Mutations at the interface of a nanobody and a glutamyl-tRNA amidotransferase

The target was glutamyl-tRNA amidotransferase from an unclassified Sphingomonas, or possibly one domain of it, with the sequence: MAIIIDITDKLTLLRRARRLAKDVQRSQLRMAQGLLQATEDEVKRQMQVLCDQEAGKDEVDAAIEIMPLLTKLLLQRREKLGRLEAEFLGNPYGDVEEE

The starting nanobody, numbered sequentially along the chain, was: DVQLVESGGGSVQAGGSLRLSCAASGKTSSIYEMGWFRQAPGKEREGVAAGSTSSGSTYYADSVKGRFTVSLDNAENTVYLQMNSLKPEDTALYYCAAVDLRYRGGDSPENFHYWGQGTQVTVSS

Modelled complex:
Amino acid sequence: MAIIIDITDKLTLLRRARRLAKDVQRSQLRMAQGLLQATEDEVKRQMQVLCDQEAGKDEVDAAIEIMPLLTKLLLQRREKLGRLEAEFLGNPYGDVEEE
Amino acid sequence: DVQLVESGGGSVQAGGSLRLSCAASGKTSSIYEMGWFRQAPGKEREGVAAGSTSSGSTYYADSVKGRFTVSLDNAENTVYLQMNSLKPEDTALYYCAAVDLRYRGGDSPENFHYWGQGTQVTVSS
Repeated sequence: MAIIIDITDKLTLLRRARRLAKDVQRSQLRMAQGLLQATEDEVKRQMQVLCDQEAGKDEVDAAIEIMPLLTKLLLQRREKLGRLEAEFLGNPYGDVEEE
Repeated sequence: DVQLVESGGGSVQAGGSLRLSCAASGKTSSIYEMGWFRQAPGKEREGVAAGSTSSGSTYYADSVKGRFTVSLDNAENTVYLQMNSLKPEDTALYYCAAVDLRYRGGDSPENFHYWGQGTQVTVSS
């Protein structure tokens, strides 16, 4: 096998490995986005209980109790997503499709 | 503190099914989400499926959508993962994990605060 062909095969394998690493980062990012969305949806649901004039006292009391805890989780998930986004955008090897 | 114990792992042929269980014990009253992660040898851990104990909302990784179903039994503090149409690529150590809204520790993987020891799933062709 010619040396030039061998070097080309190694470069192709390196590009595949770098693309797979970017795909792993993308998968982690998507899961974090989904978990953040779930927390946002729960905050919205609890806010709807607080704004519903037909809601019972026990429902409203529960929403008031849980809202600070949900807000803490929301902020943590936003921070985690921000870190993952920065890592994803800072990885130059995953953008091999563009020059 | 919360303890998570997985069970139901094992070996199965491709196309088969398995059902994983994870029971939570201890101070479980503020457990808000439970889910499943997996790690194959030489790969990073990835999320598989998760569900909210409050709303019943569920999330799935793209690679398992339509094949896996997560469900929660809030009365038993247990999460299940029904795995259908299994592929060799699903071979991994599967971890149960839980989110505790009142968790006071530091940073935790994926913002999940408690983790089980894992149960092995092996899918042969």

All structures and binding outcomes described here were computational predictions, and none was measured.

The first design changed the nanobody's glutamate 33 to tyrosine in CDR1 and tyrosine 59 to leucine in CDR2. Glu33 had formed a salt bridge with target Arg77, and Tyr59 had rested against target Gly34 and Ala38. The calculation disfavored the pair relative to the starting nanobody, which remained the reference, meaning the best design so far and the base for further mutations. No reliable pose emerged, so the loss could not be traced to either mutation.

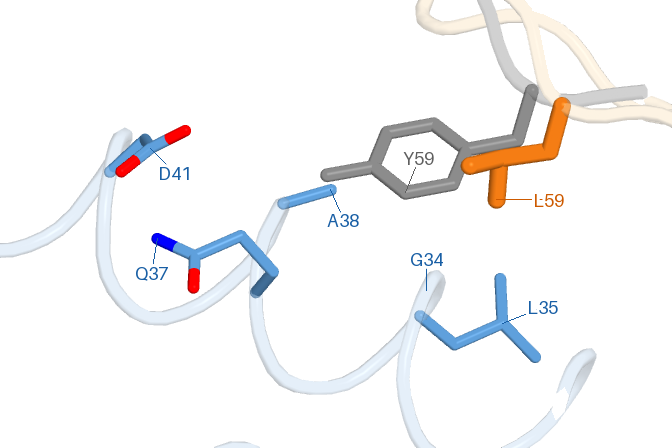
Tyrosine 59 to leucine, with the old side chain in gray, the new in orange, and target residues including Gly34 and Ala38 in blue. Dashes in these pictures mark polar contacts in a single prediction; the text goes by what most predictions agree on, which may be fewer bonds.

The second design changed phenylalanine 112 to leucine in CDR3, where the ring had lain against target Leu35. The modelled likelihood of binding was about the same. Leu112 made no lasting contact, and the pose shifted, bringing the framework against target Ser27 and Gln28, which may have compensated.

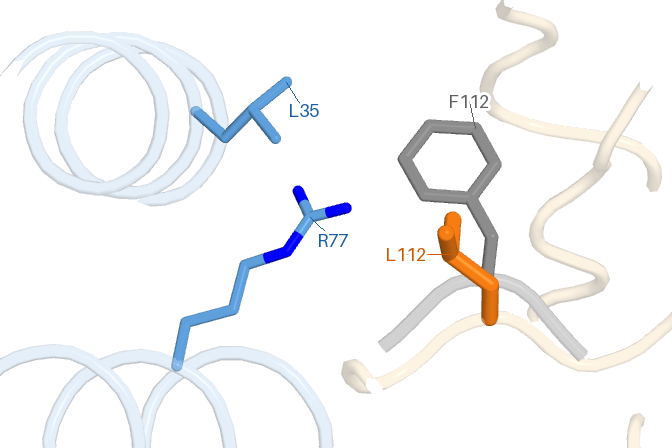
Phenylalanine 112 to leucine, beside target Leu35 and Arg77.

The third design changed glutamate 33 to valine and tyrosine 59 to aspartate, again replacing the partners of target Arg77, Gly34 and Ala38. By the model, it was far less likely to bind. It could not be placed with confidence, although losing a salt bridge while setting a charge against a nonpolar patch was a plausible cause.

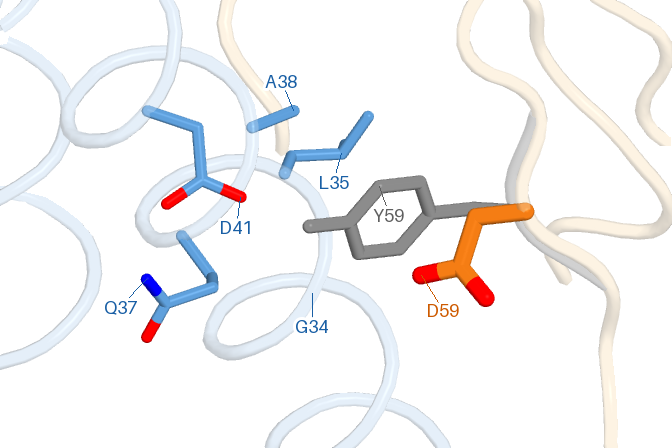
Tyrosine 59 to aspartate, laid onto the reference pose near target Gly34 and Ala38.

The fourth design changed leucine 101 to valine, shortening a CDR3 side chain that had touched target Ile66, Leu69, Leu70 and Leu73. The calculation showed no clear preference. Val101 reached only Ile66, which suggested that this position did not need to cover the whole hydrophobic patch.

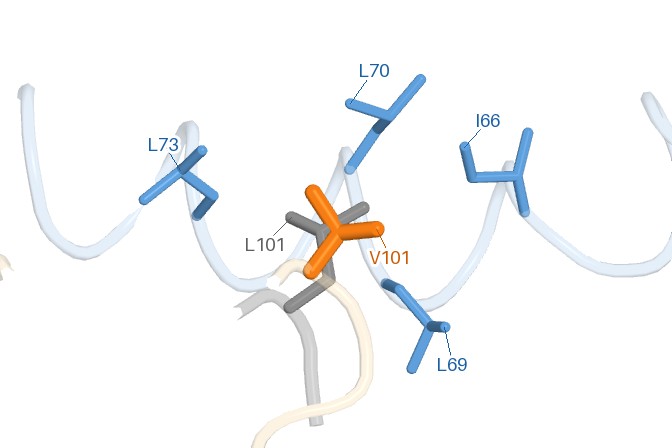
Leucine 101 to valine, with target Ile66, Leu69, Leu70 and Leu73.

In the fifth design, serine 54 to threonine altered a CDR2 residue hydrogen-bonded to target Glu42. Binding was predicted to be about as likely as before. Threonine kept the bond, and its extra methyl group apparently added nothing.

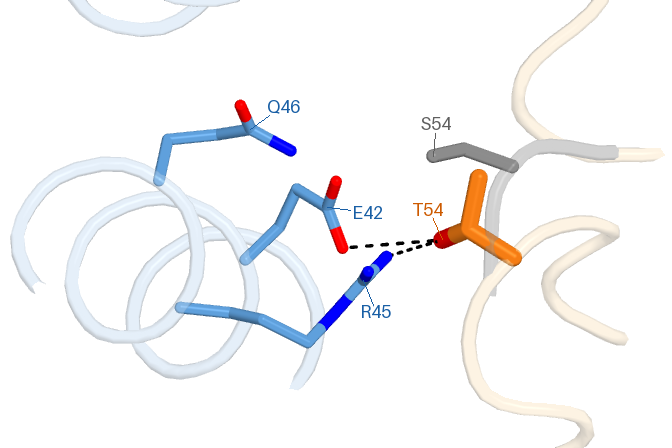
Serine 54 to threonine, near target Glu42, Arg45 and Gln46.

The sixth design changed valine 99 to tyrosine, at a CDR3 position in contact with target Leu73. It was disfavored by the calculation. No dependable pose was found, and one possible explanation was that the ring was too large for the space valine had occupied.

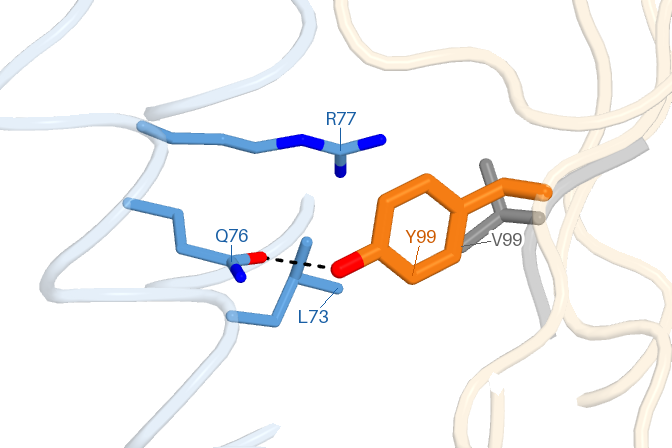
Valine 99 to tyrosine, near target Leu73, Gln76 and Arg77.

The seventh design combined proline 109 to asparagine with phenylalanine 112 to tryptophan, both in CDR3. Pro109 had grazed target Lys80, and Phe112 had met target Leu35. The model judged this design more likely to bind, and it became the reference. Asn109 only brushed target Glu79, as Trp112 did Leu35 and Arg77, but framework Gly47 and Asp62 gained backbone hydrogen bonds to target Gln28 and Ser27. Similar bonds had appeared without benefit in the second design, so the contacts did not readily explain the gain.

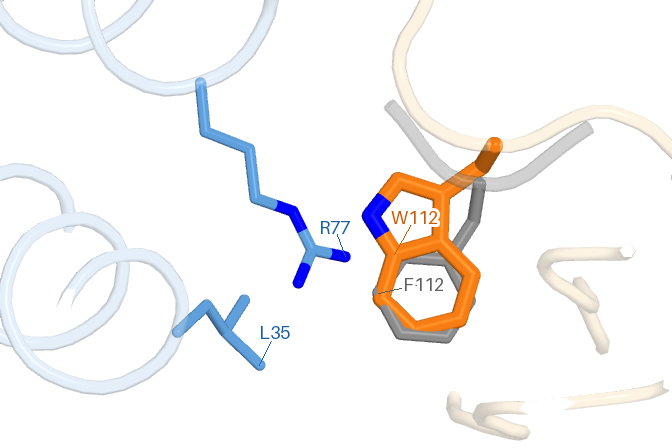
Phenylalanine 112 to tryptophan, beside target Leu35 and Arg77.

The eighth design changed glycine 106 to proline and asparagine 111 to aspartate in CDR3. Gly106 had lacked a stable contact, while Asn111 had lain against target Gln76 and Arg77. The calculation favored the pair, and both were carried into the reference. Asp111 formed salt bridges with target Arg77 and Lys80, whereas Pro106 found no regular partner. Charge complementarity was the likelier explanation, although proline might also have stiffened the loop.

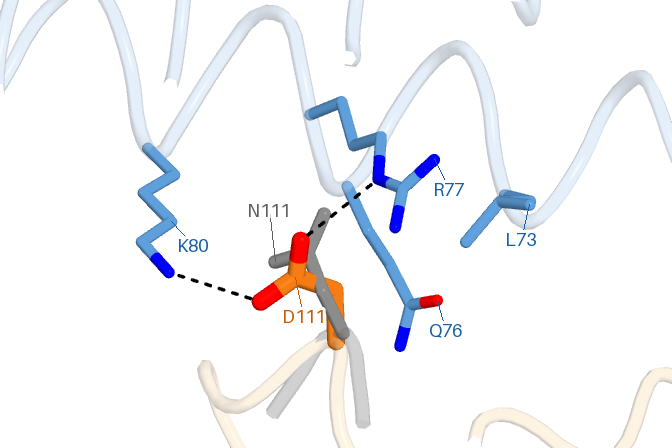
Asparagine 111 to aspartate, with target Gln76, Arg77 and Lys80.

The ninth design changed tyrosine 32 to tryptophan in CDR1 and valine 99 to isoleucine. Both old residues had touched target Leu73, and Tyr32 also Glu42. The result was neither favored nor disfavored by the calculation. Trp32 met target Glu42 and Leu70, and Ile99 stayed on Leu73, so retaining an aromatic ring and a branched aliphatic side chain seemed sufficient.

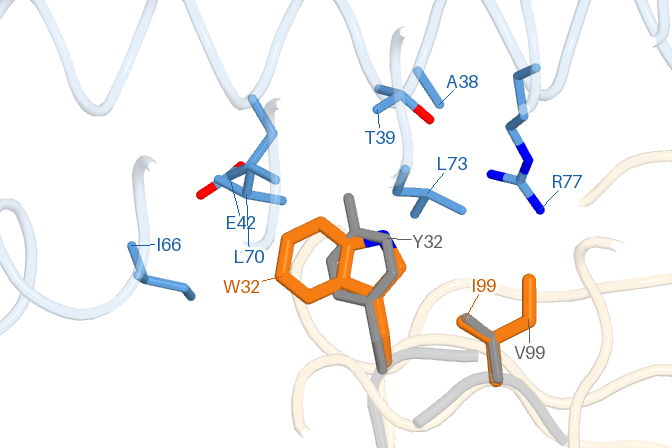
Tyrosine 32 to tryptophan and valine 99 to isoleucine, with target Glu42, Leu70 and Leu73.

The tenth design paired leucine 101 to isoleucine with aspartate 111 to tyrosine. In the reference, Leu101 had contacted target Ile66 and Leu70, and Asp111 had bridged to Arg77 and Lys80. Binding became far less likely, by the model. Ile101 remained on the hydrophobic patch, while Tyr111 leaned on target Lys80 without either salt bridge. Their loss probably contributed, though neither mutation was tested alone.

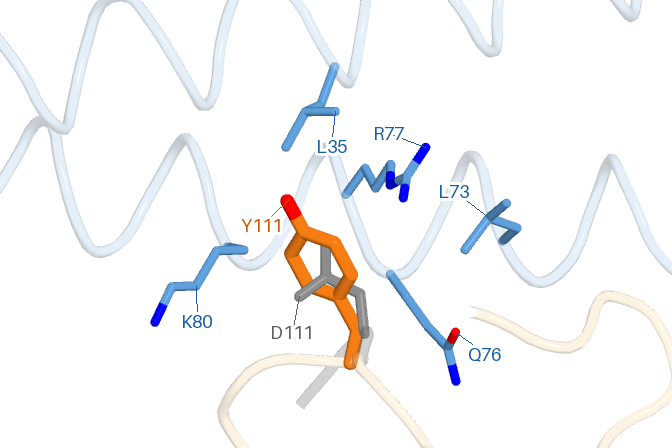
Aspartate 111 to tyrosine, with target Gln76, Arg77 and Lys80.

The eleventh design changed serine 108 to tyrosine and aspartate 111 to tryptophan, replacing a light CDR3 contact with target Gln76 and the same salt bridges. The model rated it about as likely to bind as the reference. Tyr108 skimmed target Lys72 and Gln76, while Trp111 spread across Ala32, Leu35, Arg77 and Lys80. This broader packing, with new hydrogen bonds elsewhere, may have offset the missing charge.

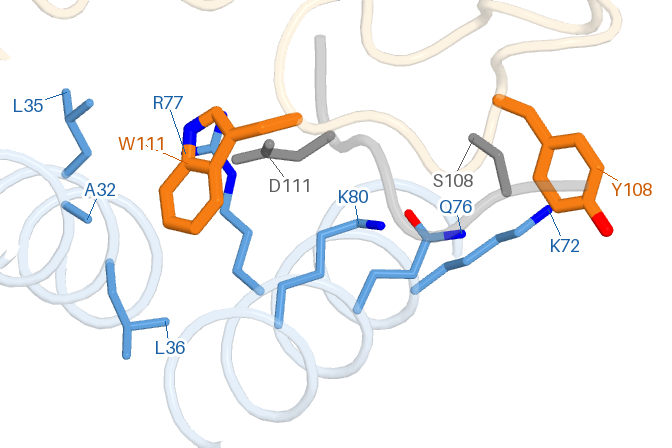
Aspartate 111 to tryptophan and serine 108 to tyrosine, with target Ala32, Leu35, Gln76, Arg77 and Lys80.

The twelfth design returned asparagine 109 to proline, at a point where the asparagine had only a marginal contact with target Arg83. It was favored by the calculation and became the reference. Pro109 scarcely met target Gln76, but neighboring Glu110 gained a backbone hydrogen bond to that residue, suggesting an effect on loop shape. The result also pointed indirectly to Trp112 as the useful mutation in the seventh design.

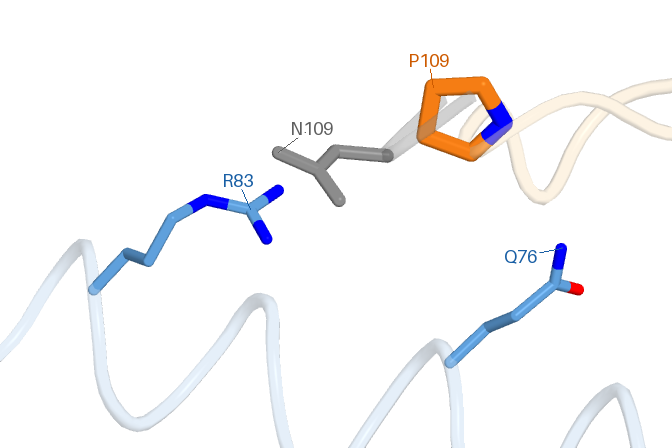
Asparagine 109 to proline, near target Gln76 and Arg83.

The thirteenth design changed only aspartate 111 to phenylalanine, replacing the partner of target Arg77 and Lys80. The model found it less likely to bind. Phe111 lay against target Gln76, the salt bridges disappeared, and nanobody Ser108 and Glu110 lost their backbone hydrogen bonds to Gln76. Phenylalanine apparently gave up the charge without achieving the reach of tryptophan.

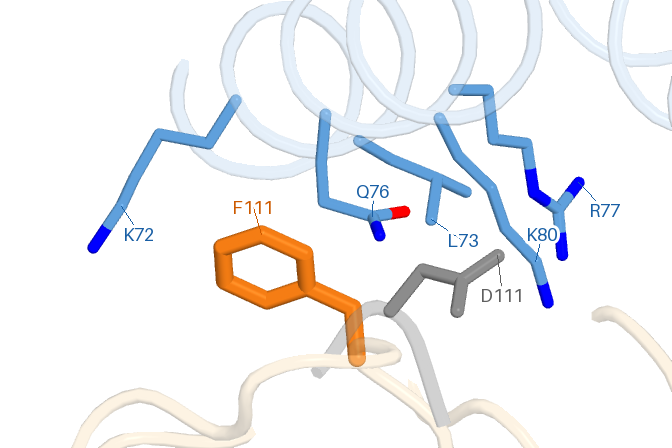
Aspartate 111 to phenylalanine, with target Gln76, Arg77 and Lys80.

In the fourteenth design, proline 109 to arginine replaced a glancing contact with target Gln76. The computed likelihood of binding hardly moved. Arg109 lay against target Arg83, where added packing and repulsion between like charges may have cancelled. Proline itself therefore seemed dispensable.

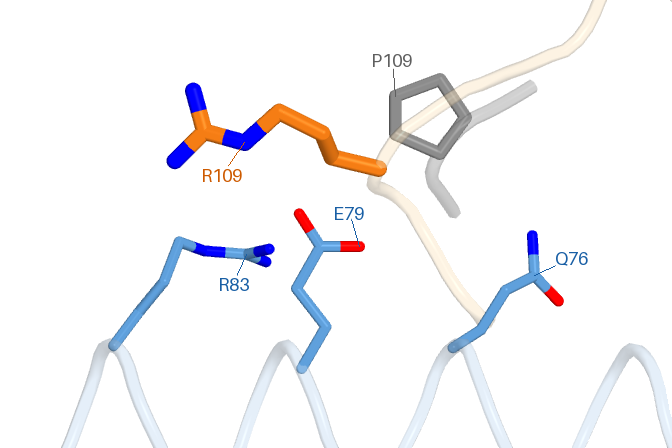
Proline 109 to arginine, near target Gln76, Glu79 and Arg83.

The fifteenth design changed aspartate 107 to glutamate and proline 109 to threonine. Asp107, also in CDR3, had formed a salt bridge with target Lys72, and Pro109 had grazed Gln76. The calculation placed it level with the reference. Glu107 preserved the bridge and Thr109 the light contact. Nanobody Glu110 lost its bond to target Gln76, which implied that this bond alone was not decisive.

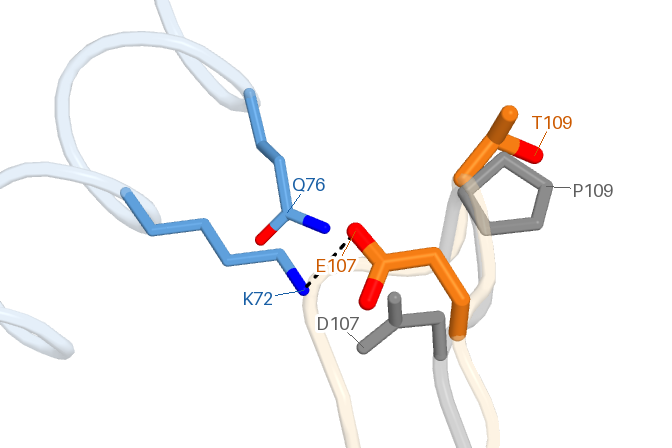
Aspartate 107 to glutamate and proline 109 to threonine, with target Lys72 and Gln76.

The sixteenth design combined tyrosine 32 to histidine with serine 108 to threonine. Tyr32 had hydrogen-bonded to the backbone of target Ala38 and touched Glu42 and Leu73, while Ser108 had made a backbone hydrogen bond to target Gln76. The calculation strongly disfavored the combination. His32 retained only Glu42, Thr108 had no persistent contact, and the nanobody's links from Asp107 to Lys72 and from Glu110 to Gln76 were lost. Both loops appeared disturbed, and the effects of the two mutations could not be separated.

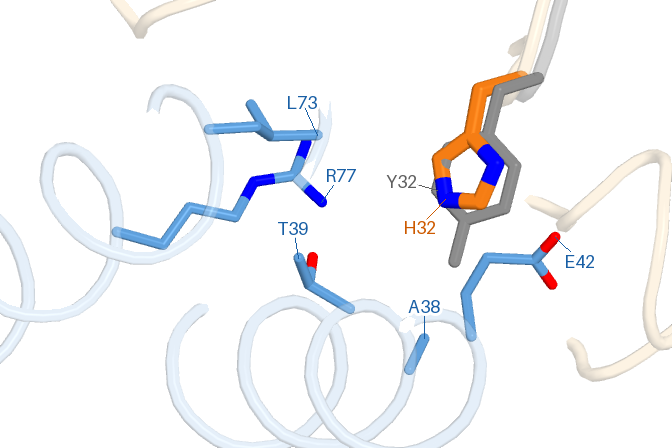
Tyrosine 32 to histidine, with target Ala38, Glu42 and Leu73.

The seventeenth design changed glutamate 33 to aspartate and aspartate 111 to asparagine. Both old residues had paired with target Arg77, and Asp111 also with Lys80. This nanobody was less likely to bind, by the model. Asp33 kept its salt bridge, but Asn111 merely rested against target Gln76 and Lys80, and the backbone hydrogen bonds from CDR3 to Gln76 disappeared. The lost charge was the more evident cause, although shortening residue 33 may have contributed.

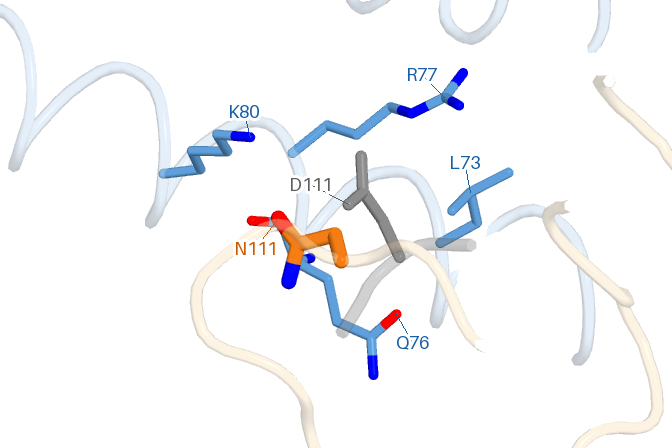
Aspartate 111 to asparagine, with target Gln76, Arg77 and Lys80.

The eighteenth design changed glutamate 33 to leucine alone, at the CDR1 salt bridge to target Arg77. Modelled binding became far less likely. Leu33 made only faint contact with target Leu35, Ala38 and Arg77, and the framework lost its contacts with Gln28. An acid therefore seemed important here, consistent with the first and third designs.

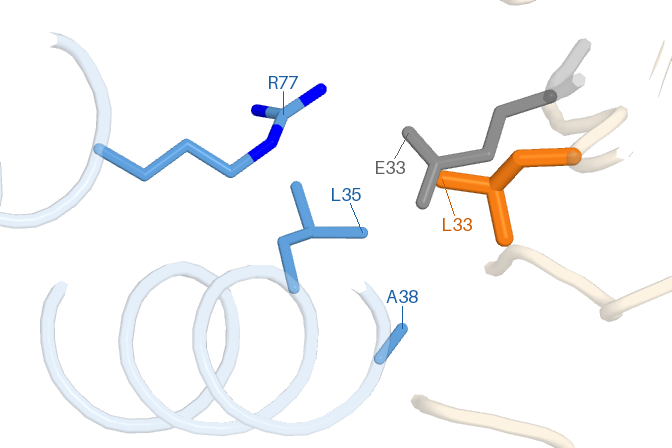
Glutamate 33 to leucine, with target Leu35, Ala38 and Arg77.

The best design overall was the twelfth, which carried glycine 106 to proline, asparagine 111 to aspartate and phenylalanine 112 to tryptophan. By the model, it was far more likely to bind than the starting nanobody, although its interface was predicted with only moderate confidence. Its sequence was: DVQLVESGGGSVQAGGSLRLSCAASGKTSSIYEMGWFRQAPGKEREGVAAGSTSSGSTYYADSVKGRFTVSLDNAENTVYLQMNSLKPEDTALYYCAAVDLRYRGPDSPEDWHYWGQGTQVTVSS

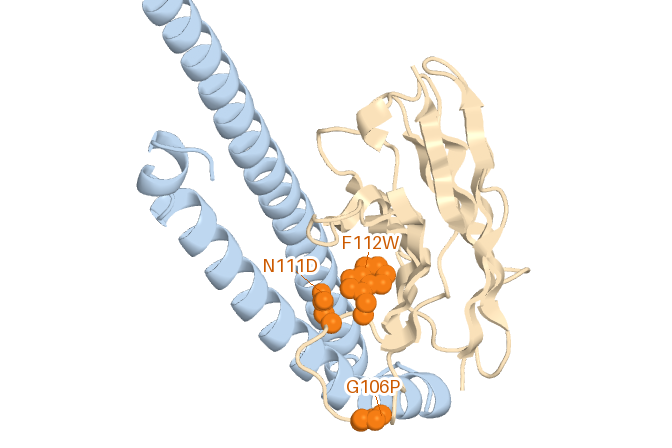
The whole final complex, with the target in pale blue, the nanobody in pale orange, and side chains that differ from the start as orange spheres.

Taken together, the predictions favored a binder that met the basic residues of this helical surface with acids, above all at position 33 against target Arg77 and at position 111 against Arg77 and Lys80. Either acid served at position 107 against target Lys72. Around these charges, the favored or tolerated designs had tyrosine or tryptophan at 32, a small hydroxyl side chain at 54, tyrosine at 59, tryptophan at 112 beside target Leu35, and branched aliphatic residues at 99 and 101 on the target's hydrophobic patch from Ile66 to Leu73. Position 109 accepted proline, arginine or threonine, while asparagine fared less well than proline.

The predictions argued against removing the acid at 33, placing tyrosine at 99, or neutralizing 111, where only a design with a broadly packed tryptophan held level. Histidine at 32, threonine at 108 and replacements of Tyr59 appeared only in disfavored pairs, so the case against each was less certain.